# Side-chain changes in a nanobody against a DUF3969 family protein

The target was a DUF3969 family protein from Bacilli.

Target sequence: MNNKQSLEKIILIKILGIVNALEENLITIEEAEKILFSPYTIELLKTKKVSNEVLDILILGTELEDVLSLIPDKLNDSLSEIKQLSFQLLKQKNKYEIDDKVLR

Starting nanobody, numbered sequentially along the chain: QVQLVESGGGLVQAGGSLRLSCAASGITYRPNTMAWYRQDPGKQRALVARIFLMGSTDYDDSVKGRFTISRDNAKNTVHLQMNSLKPEDTAVYYCNALVKLEKRNYWGQGTQVTVSS

This is the structural model for those sequences.
């Protein structure tokens, strides 16, 4: 079983859910930070050997508050970029067969 | 150890161009923003240009249209293309990198830009 790959898939799905909720004004950036886009979460996932590609998307997420406060016209561009990068990585994982748990 | 190493400064005549470069080494996490600041004698450092990790930019009004900031995220390198230079652009220019995960701003040692009449 590839626990790292399963964890990365879960994180990418969470990113997509959070981004969609942000785009629809259903949650705040502060809430998104508490859920996922925080230094604490990124450090935890690094200790779990999550790939640098996934960690870089999370680092983009930590930038959202700065974008809103300094260049608010670019917030939707930031959200779209995070979404597209997450799609690209998730597509890569969907092409692997997932190991059956009975093959232990 | 994190180090920001600047290059590309020097003496140039008014109307000329320079390209400043800054490479960040020893970084654990990619910087959120990278920026160029300038310092005039007796004054505090002032923002010249900033580039966000996503690629969006923010410029001081005095340099809009003349200066272009860019970054290479794979190399953690930031550049400032300085065109149509004026004597008023003479200053020490500092590279800056913000790493939010560390809550730290890193600074280069500065590079002198001198624009003669």
């Amino acid at each position: 079983m590839n626990n790292k790959q399963s964890l990365e898939k879960i994180i990418l799905i969470k990113i997509l859910g959070i981004v969609n909720a942000l785009e629809e004004n259903l949650i705040t950036i502060e809430e998104a930070e508490k859920i996922l886009f925080s230094p604490y979460t990124i450090e935890l996932l690094k200790t779990k050997k999550v790939s640098n590609e996934v960690l870089d998307i999370l680092i983009l997420g930590t930038e959202l508050e700065d974008v809103l406060s300094l260049i608010p016209d670019k917030l939707n561009d930031s959200l779209s970029e995070i979404k597209q990068l997450s799609f690209q990585l998730l597509k890569q994982k969907n092409k692997y067969e997932i190991d059956d748990k009975v093959l232990r | 150890q994190v180090q920001l190493v600047e290059s590309g400064g020097g003496l140039v005549q008014a109307g000329g161009s320079l390209r400043l470069s800054c490479a960040a080494s020893g970084i654990t996490y990619r910087p959120n923003t990278m920026a160029w600041y300038r310092q005039d004698p007796g004054k505090q450092r002032a923002l010249v240009a900033r580039i966000f990790l996503m690629g969006s930019t923010d410029y001081d009004d005095s340099v809009k249209g003349r200066f272009t900031i860019s970054r290479d995220n794979a190399k953690n390198t930031v550049h400032l293309q300085m065109n149509s230079l004026k004597p008023e652009d003479t200053a020490v220019y500092y590279c800056n990198a913000l790493v939010k995960l560390e809550k730290r701003n890193y600074w280069g040692q500065g590079t002198q830009v001198t624009v003669s009449s």

All structures and binding outcomes here were predicted by computation, and none was measured in an assay.

## Trial 1: Tyr29 to Val

Changing the binder's Tyr29 to Val, in CDR1, rendered it less potent in the prediction. Tyrosine had hydrogen-bonded to target Glu43 and lain against Glu43, Lys46 and Ile59. Valine, short and nonpolar, reached only Ile59, and the lost bond and packing probably explained the decline. The starting design remained the template, the best design so far.

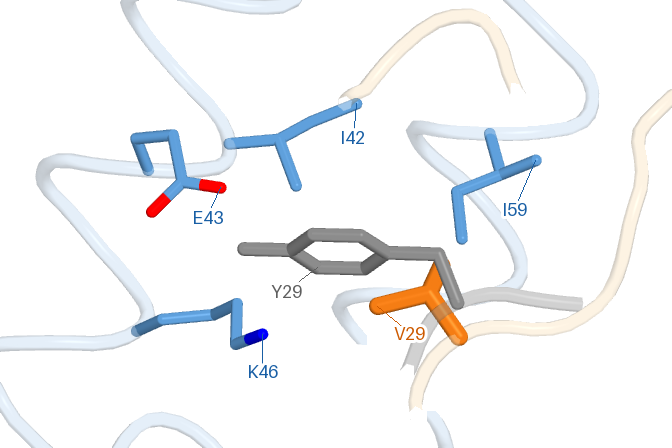
Tyr29 to Val, with the old side chain gray, the new one orange, and target Ile42, Glu43, Lys46 and Ile59 blue. Dashes in these pictures mark polar contacts in a single prediction; the text goes by what most predictions agree on, which may be fewer bonds.

## Trial 2: Leu53 to Met

Following Leu53 to Met in CDR2, the binder was predicted to bind more tightly. Methionine kept leucine's packing against target Ile59 and Leu60, along with the backbone hydrogen bond to Glu63, and also reached Asp56. A longer, more flexible hydrophobic chain seemed to cover this patch better. Met53 entered the template.

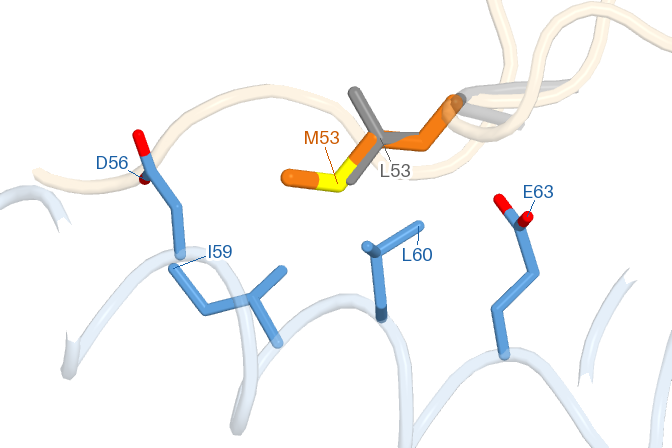
Leu53 to Met, with target Asp56, Ile59, Leu60 and Glu63.

## Trial 3: Tyr29 to Arg

Carrying Tyr29 to Arg, the binder was impaired in predicted binding relative to the template. Arginine formed a salt bridge with target Glu43, but brought its positive charge close to Lys46 and gave up the ring's packing on Ile42 and Ile59. Repulsion and lost packing likely outweighed the new ion pair. Tyr29 stayed.

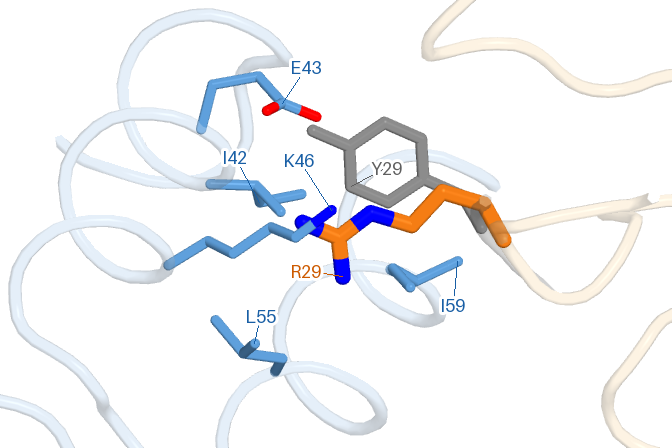
Tyr29 to Arg, with target Ile42, Glu43, Lys46 and Ile59.

## Trial 4: Tyr29 to Phe and Leu101 to Trp

With Tyr29 to Phe and, in CDR3, Leu101 to Trp, the binder bound far more weakly in the model. Phenylalanine still lay against target Ile42, Lys46 and Ile59 but had no hydroxyl to bond with Glu43. Tryptophan kept leucine's contacts with Pro39 and Ile42, adding packing on Glu43 and a hydrogen bond to the Pro39 backbone. The missing hydroxyl or the extra bulk could have been responsible, and neither change was kept.

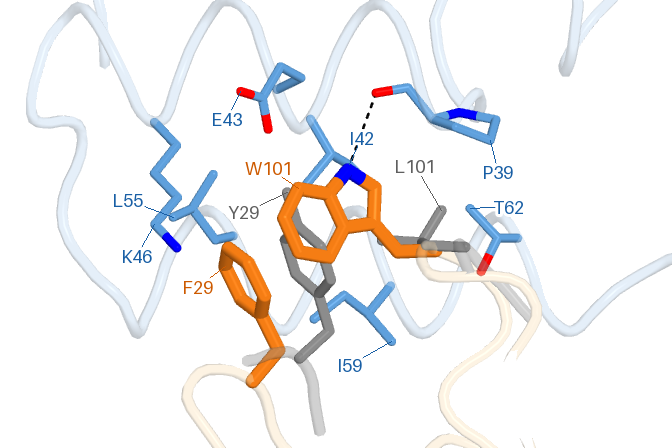
Tyr29 to Phe and Leu101 to Trp, with target Pro39, Ile42, Glu43, Lys46 and Ile59.

## Trial 5: Tyr29 to Asn and Arg30 to Lys

The variant combining Tyr29 to Asn with Arg30 to Lys in CDR1 was expected to bind more tightly than the template. Asparagine traded the ring's packing and its bond to target Glu43 for a hydrogen bond to Lys46, which a neutral amide can accept without charge repulsion. Lysine preserved arginine's packing and salt bridge with target Asp56, and binder Leu101 gained contact with Ile59. Neither change could be credited alone, and both joined the template.

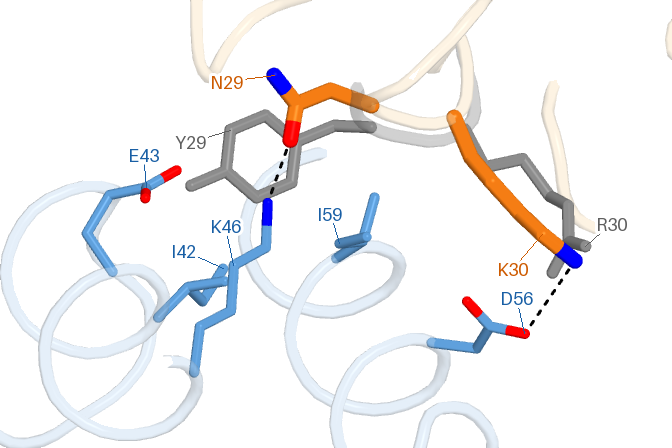
Tyr29 to Asn and Arg30 to Lys, with target Glu43, Lys46, Asp56 and Ile59.

## Trial 6: Lys100 to Trp

For the Lys100 to Trp variant, in CDR3, predicted binding deteriorated sharply. Lysine had hydrogen-bonded to the backbone of target Thr62 and formed a salt bridge with Asp66. Tryptophan merely rested against Pro39 and Thr62, and binder Asn32 lost its bond to the Ile59 backbone. A large ring was apparently a poor substitute for a charged amine here, so Lys100 stayed.

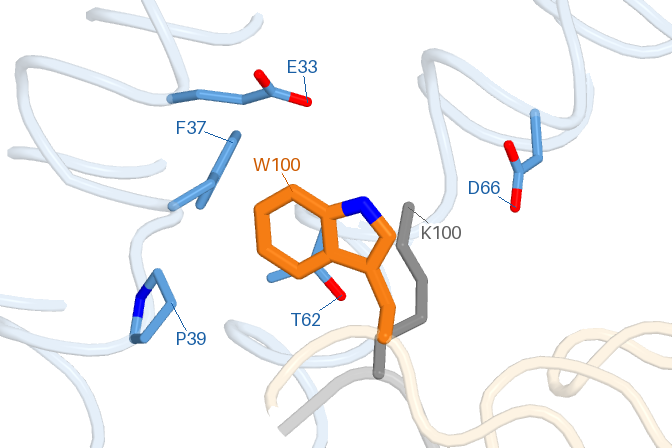
Lys100 to Trp, with target Pro39, Thr62 and Asp66.

## Trial 7: Lys100 to Asn and Leu101 to Lys

Together, Lys100 to Asn and Leu101 to Lys rendered the binder far less potent in the prediction. The complex could not be modelled reliably, so the new contacts were unknown. The pair removed the charge facing target Asp66 and put one where leucine had met the nonpolar Pro39, Ile42 and Ile59. Either could plausibly have been costly, and both were discarded.

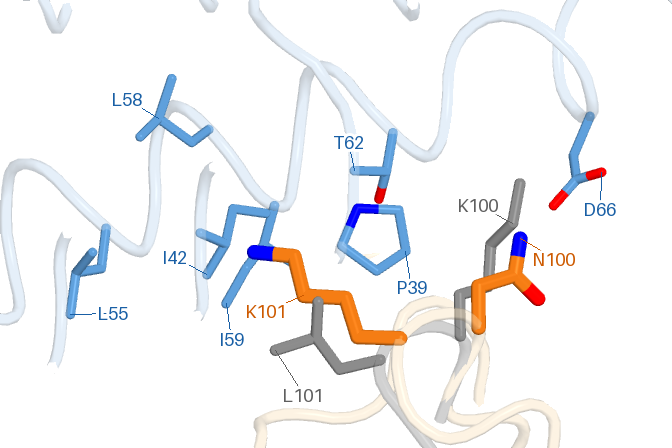
Lys100 to Asn and Leu101 to Lys, laid onto the earlier design's pose, with target Pro39, Ile42, Ile59, Thr62 and Asp66.

## Trial 8: Asn32 to Gln and Leu101 to Gly

Following Asn32 to Gln in CDR1 and Leu101 to Gly, the binder was predicted to bind much less tightly. The longer glutamine kept the hydrogen bond to target Thr62 and lay against Ile59 and Glu63, but lost asparagine's bond to the Ile59 backbone. Glycine only grazed Pro39, leaving leucine's hydrophobic patch largely uncovered.

New hydrogen bonds appeared from binder Thr28, Asn29 and Met54 to target Lys46, Glu43 and Glu63, respectively, but evidently did not compensate. The template was unchanged.

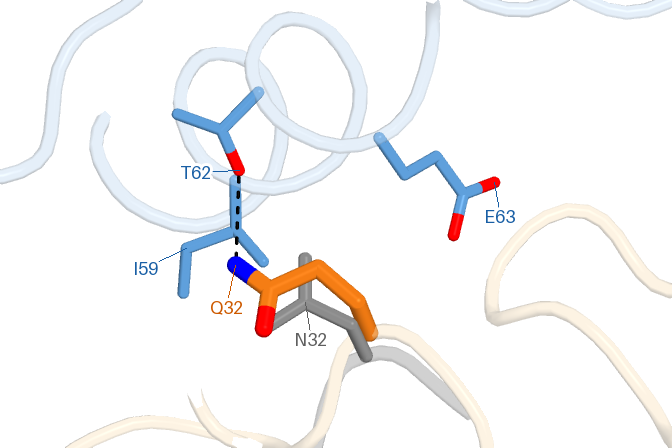
Asn32 to Gln, with target Ile59, Thr62 and Glu63.

## Trial 9: Lys100 to Gln

Carrying Lys100 to Gln, the binder fell below the template in computed binding. Glutamine, polar but uncharged, only brushed target Pro39, Thr62 and Asp66, making neither of lysine's bonds. Read alongside the tryptophan variant, this suggested that the position needed a positive charge on a long chain. Lys100 was retained.

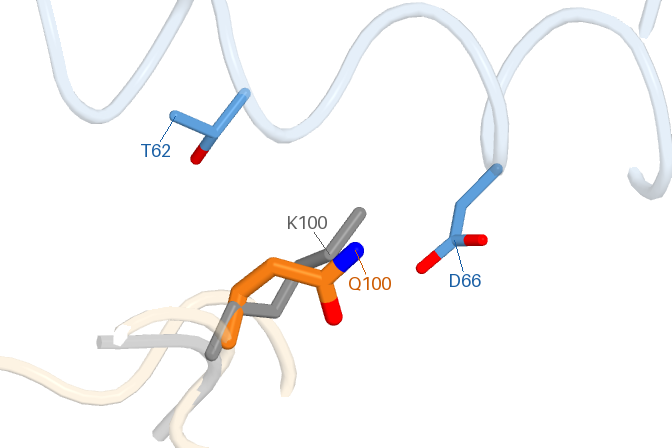
Lys100 to Gln, with target Thr62 and Asp66.

## Trial 10: Asn29 to Thr and Phe52 to Tyr

After Asn29 to Thr and, in CDR2, Phe52 to Tyr, the binder bound far more weakly in the model. Threonine maintained the hydrogen bond to target Lys46. Tyrosine kept phenylalanine's packing on target Glu63, Val67 and Ile71 but lost Asp66 and Leu70. The visible loss was at position 52, though this trial could not divide the cost between the changes. Neither was kept.

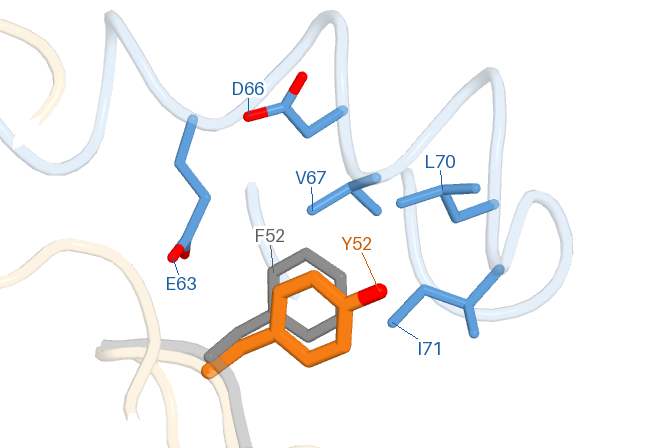
Phe52 to Tyr, with target Glu63, Asp66, Val67, Leu70 and Ile71.

## Trial 11: Ser56 to Leu

Taken alone, the Ser56 to Leu variant, in CDR2, was expected to bind about as tightly as the template. Leucine added target Ile71 to serine's contact with Lys74. Binder Met54 shifted from target Asp77 to Glu81, and binder Lys100 gained a salt bridge with Glu65. These extra contacts brought no clear predicted benefit, which suggested a tolerant position. Ser56 stayed.

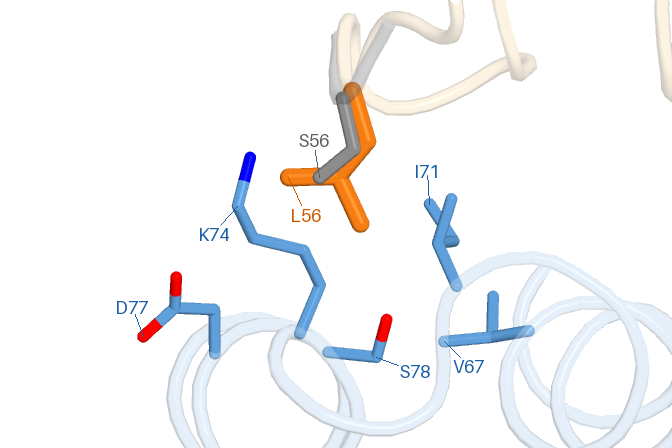
Ser56 to Leu, with target Val67, Ile71 and Lys74.

## Trial 12: Met53 to Thr

For the Met53 to Thr variant, modelled binding deteriorated. Threonine kept the contact with target Leu60 and the backbone bond to Glu63, even adding a second hydrogen bond to Glu63, but no longer reached Asp56 or Ile59. Among other shifts, binder Asn32 and Leu101 lost their bond and packing, respectively, with Ile59. Covering that isoleucine seemed worth more than an extra polar bond, and Met53 remained.

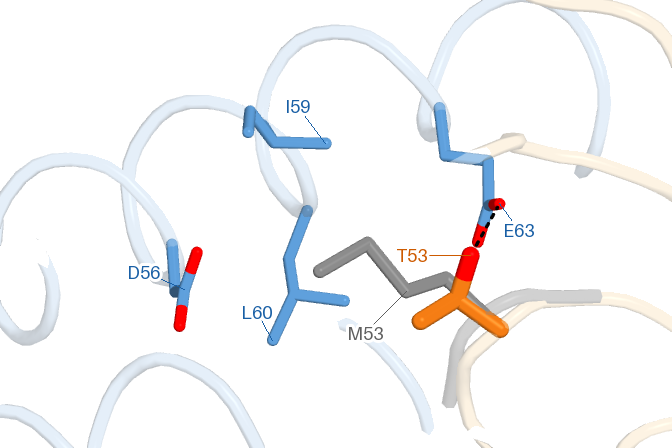
Met53 to Thr, with target Asp56, Ile59, Leu60 and Glu63.

## Trial 13: Met53 to Lys and Met54 to Leu

Met53 to Lys with Met54 to Leu, both in CDR2, rendered the binder less potent in the prediction. Lysine retained the contacts with target Ile59, Leu60 and Glu63, but lost Asp56 instead of pairing with it. Leucine at 54 kept target Ser78 and exchanged Asp77 for Leu60 and Glu81. A charge beside the hydrophobic patch may have been unfavorable, although the two effects were not separated. Both methionines stayed.

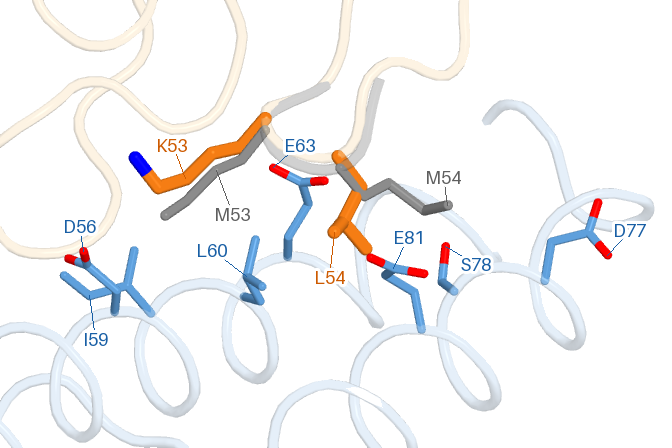
Met53 to Lys and Met54 to Leu, with target Asp56, Ile59, Leu60, Ser78 and Glu81.

## Trial 14: Lys30 to Tyr and Leu101 to Phe

Following Lys30 to Tyr and Leu101 to Phe, the binder was predicted to bind far less tightly. Tyrosine abandoned the salt bridge with target Asp56 to pack against and hydrogen-bond with Glu43, while binder Asn29 switched its bond from target Lys46 to target Asn52. Phenylalanine kept Pro39 and Ile42 but touched Thr62 in place of Ile59. The rearranged CDR1, the bulkier residue at 101, or both may have been at fault. The pair was dropped.

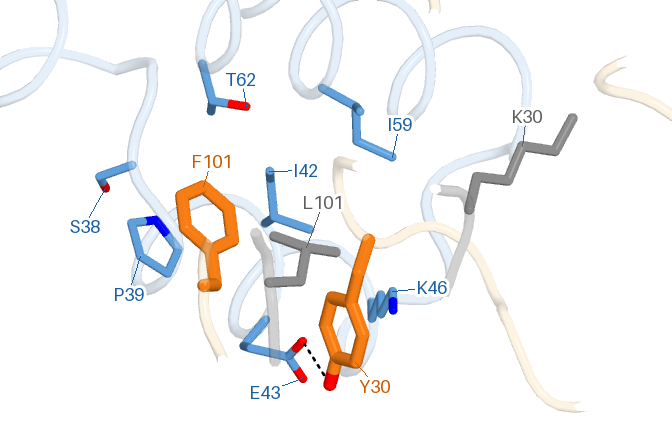
Lys30 to Tyr and Leu101 to Phe, with target Pro39, Ile42, Glu43, Lys46, Ile59 and Thr62.

## Trial 15: Asn32 to Ser and Phe52 to Trp

Carrying Asn32 to Ser and Phe52 to Trp, the binder was severely impaired in predicted binding. No trustworthy arrangement of the complex emerged, so any explanation was tentative. Serine may have been too short to bridge the target's Ile59 backbone and Thr62, and tryptophan too large for phenylalanine's seat by Val67, Leu70 and Ile71. The template stood.

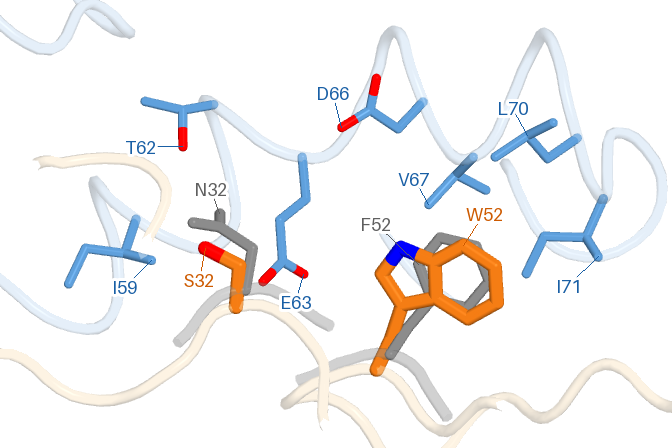
Asn32 to Ser and Phe52 to Trp, with target Ile59, Thr62, Val67, Leu70 and Ile71.

## Trial 16: Phe52 to Tyr

With only Phe52 to Tyr, the binder bound more weakly in the model. As in trial 10, the ring lost target Asp66 and Leu70, and its hydroxyl found no hydrogen-bond partner on the target. That polar group probably disturbed a largely hydrophobic fit. The drop was smaller than in trial 10, suggesting that Asn29 to Thr had also cost something there, although its contacts did not show why. Phe52 was kept.

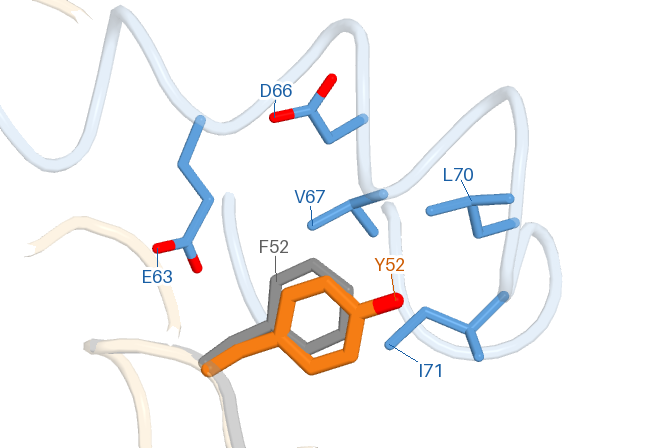
Phe52 to Tyr, with target Glu63, Asp66, Val67, Leu70 and Ile71.

## Trial 17: Met54 to Ala

Taken alone, the Met54 to Ala variant was expected to bind more tightly than the template. Methionine had rested on target Asp77 and Ser78. Alanine sat against Ser78 and Glu81, and its backbone formed a hydrogen bond to Glu63. The smaller side chain may have let the loop settle closer to this polar surface. Ala54 entered the template.

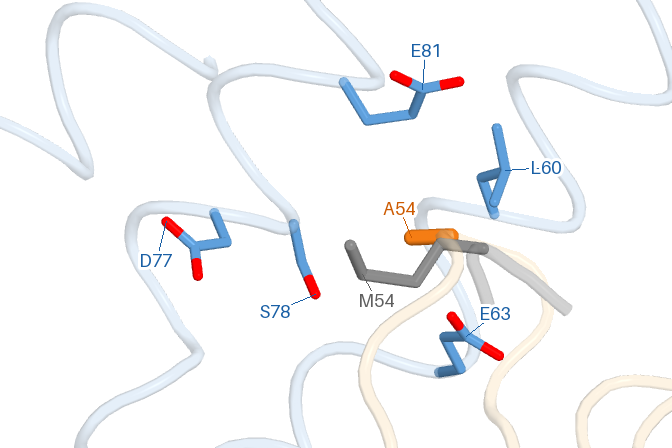
Met54 to Ala, with target Glu63, Asp77, Ser78 and Glu81.

## Trial 18: Arg50 to Gly and Leu101 to Ile

For the variant with Arg50 to Gly in CDR2 and Leu101 to Ile, predicted binding declined. Arginine had only skimmed target Leu70 and glycine made no lasting contact, but binder Phe52 also lost its packing on Leu70. Isoleucine, which branches nearer the backbone than leucine, kept target Pro39 and Ile42 but missed Ile59. Arg50 may have supported the neighboring ring, though either change could have caused the decline. Neither was adopted.

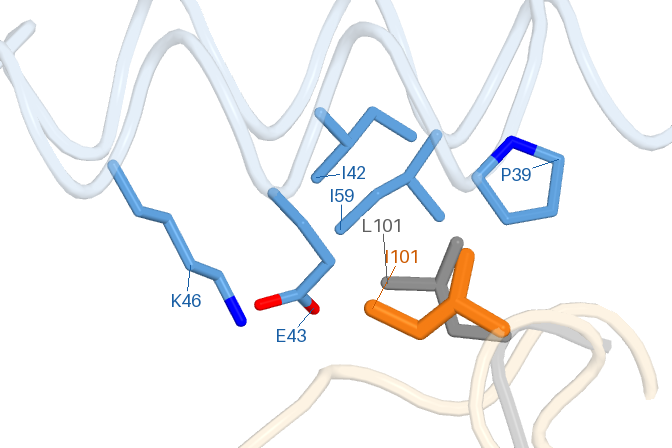
Leu101 to Ile, with target Pro39, Ile42 and Ile59.

## Trial 19: Ala54 to Lys

Ala54 to Lys rendered the binder much less potent in the prediction. Lysine lay against target Asp77, Ser78 and Glu81 without forming a salt bridge, and the backbone bond to Glu63 disappeared. Binder Arg50 gained packing on target Leu70, but binder Ser56 and Lys100 lost theirs on Lys74 and Asp66. A long side chain seemed to displace the loop despite the acidic neighbors. Ala54 stayed.

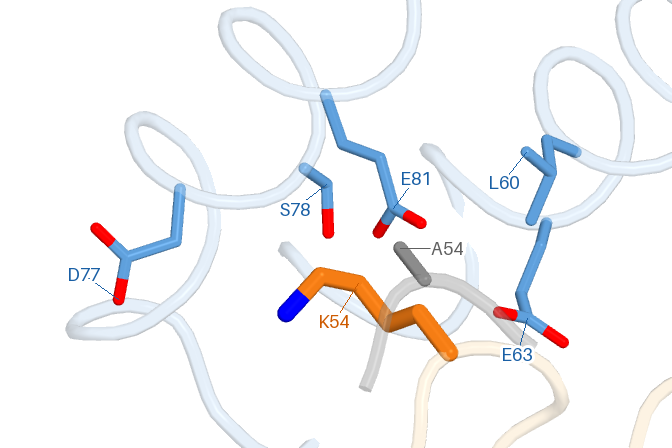
Ala54 to Lys, with target Glu63, Asp77, Ser78 and Glu81.

## The final design and what the target wanted

The best design was the template from trial 17, carrying Tyr29 to Asn, Arg30 to Lys, Leu53 to Met and Met54 to Ala. It was predicted to bind far better than the starting nanobody, with a confidently modelled interface.

Final sequence: QVQLVESGGGLVQAGGSLRLSCAASGITNKPNTMAWYRQDPGKQRALVARIFMAGSTDYDDSVKGRFTISRDNAKNTVHLQMNSLKPEDTAVYYCNALVKLEKRNYWGQGTQVTVSS

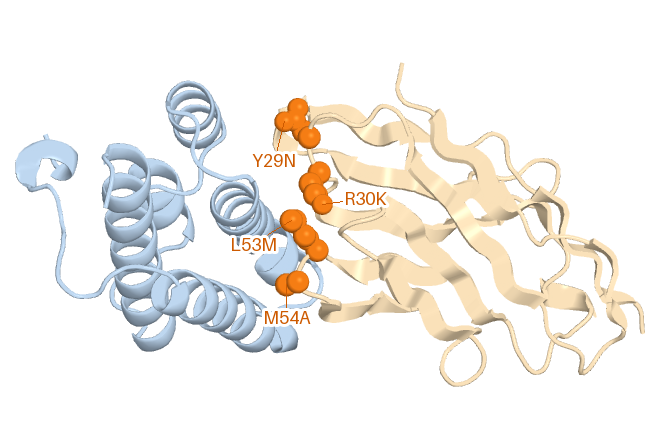
The whole final complex, with the target pale blue, the binder pale orange, and side chains that differ from the start as orange spheres.

The predictions favored closely fitted hydrophobic side chains on the target's helices. Binder Phe52 covered target Val67, Leu70 and Ile71, and Met53 covered Ile59 and Leu60. Binder Leu101 met target Pro39, Ile42 and Ile59, and every variant replacing it fared worse, though always alongside a second change.

Among polar contacts, the predictions favored Lys100 for target Asp66 and the Thr62 backbone, and a small residue at binder position 54, where the backbone joined that of Met53 in bonding to target Glu63. From paired changes alone, they also supported Asn32 bridging target Ile59 and Thr62, a neutral Asn29 facing Lys46, and Lys30 beside Asp56, although the final model showed only packing for that lysine. Binder Ser56 and Asp58 touched target Lys74 and Ile71; the former tolerated leucine and the latter went untested.

The changes to avoid, on these predictions, were removing the charge at binder position 100, adding a hydroxyl at 52, putting a short polar residue at 53, and placing a long, positively charged one at 29 or 54. A new hydrogen bond or salt bridge generally did not pay when it came at the expense of established packing and backbone bonds.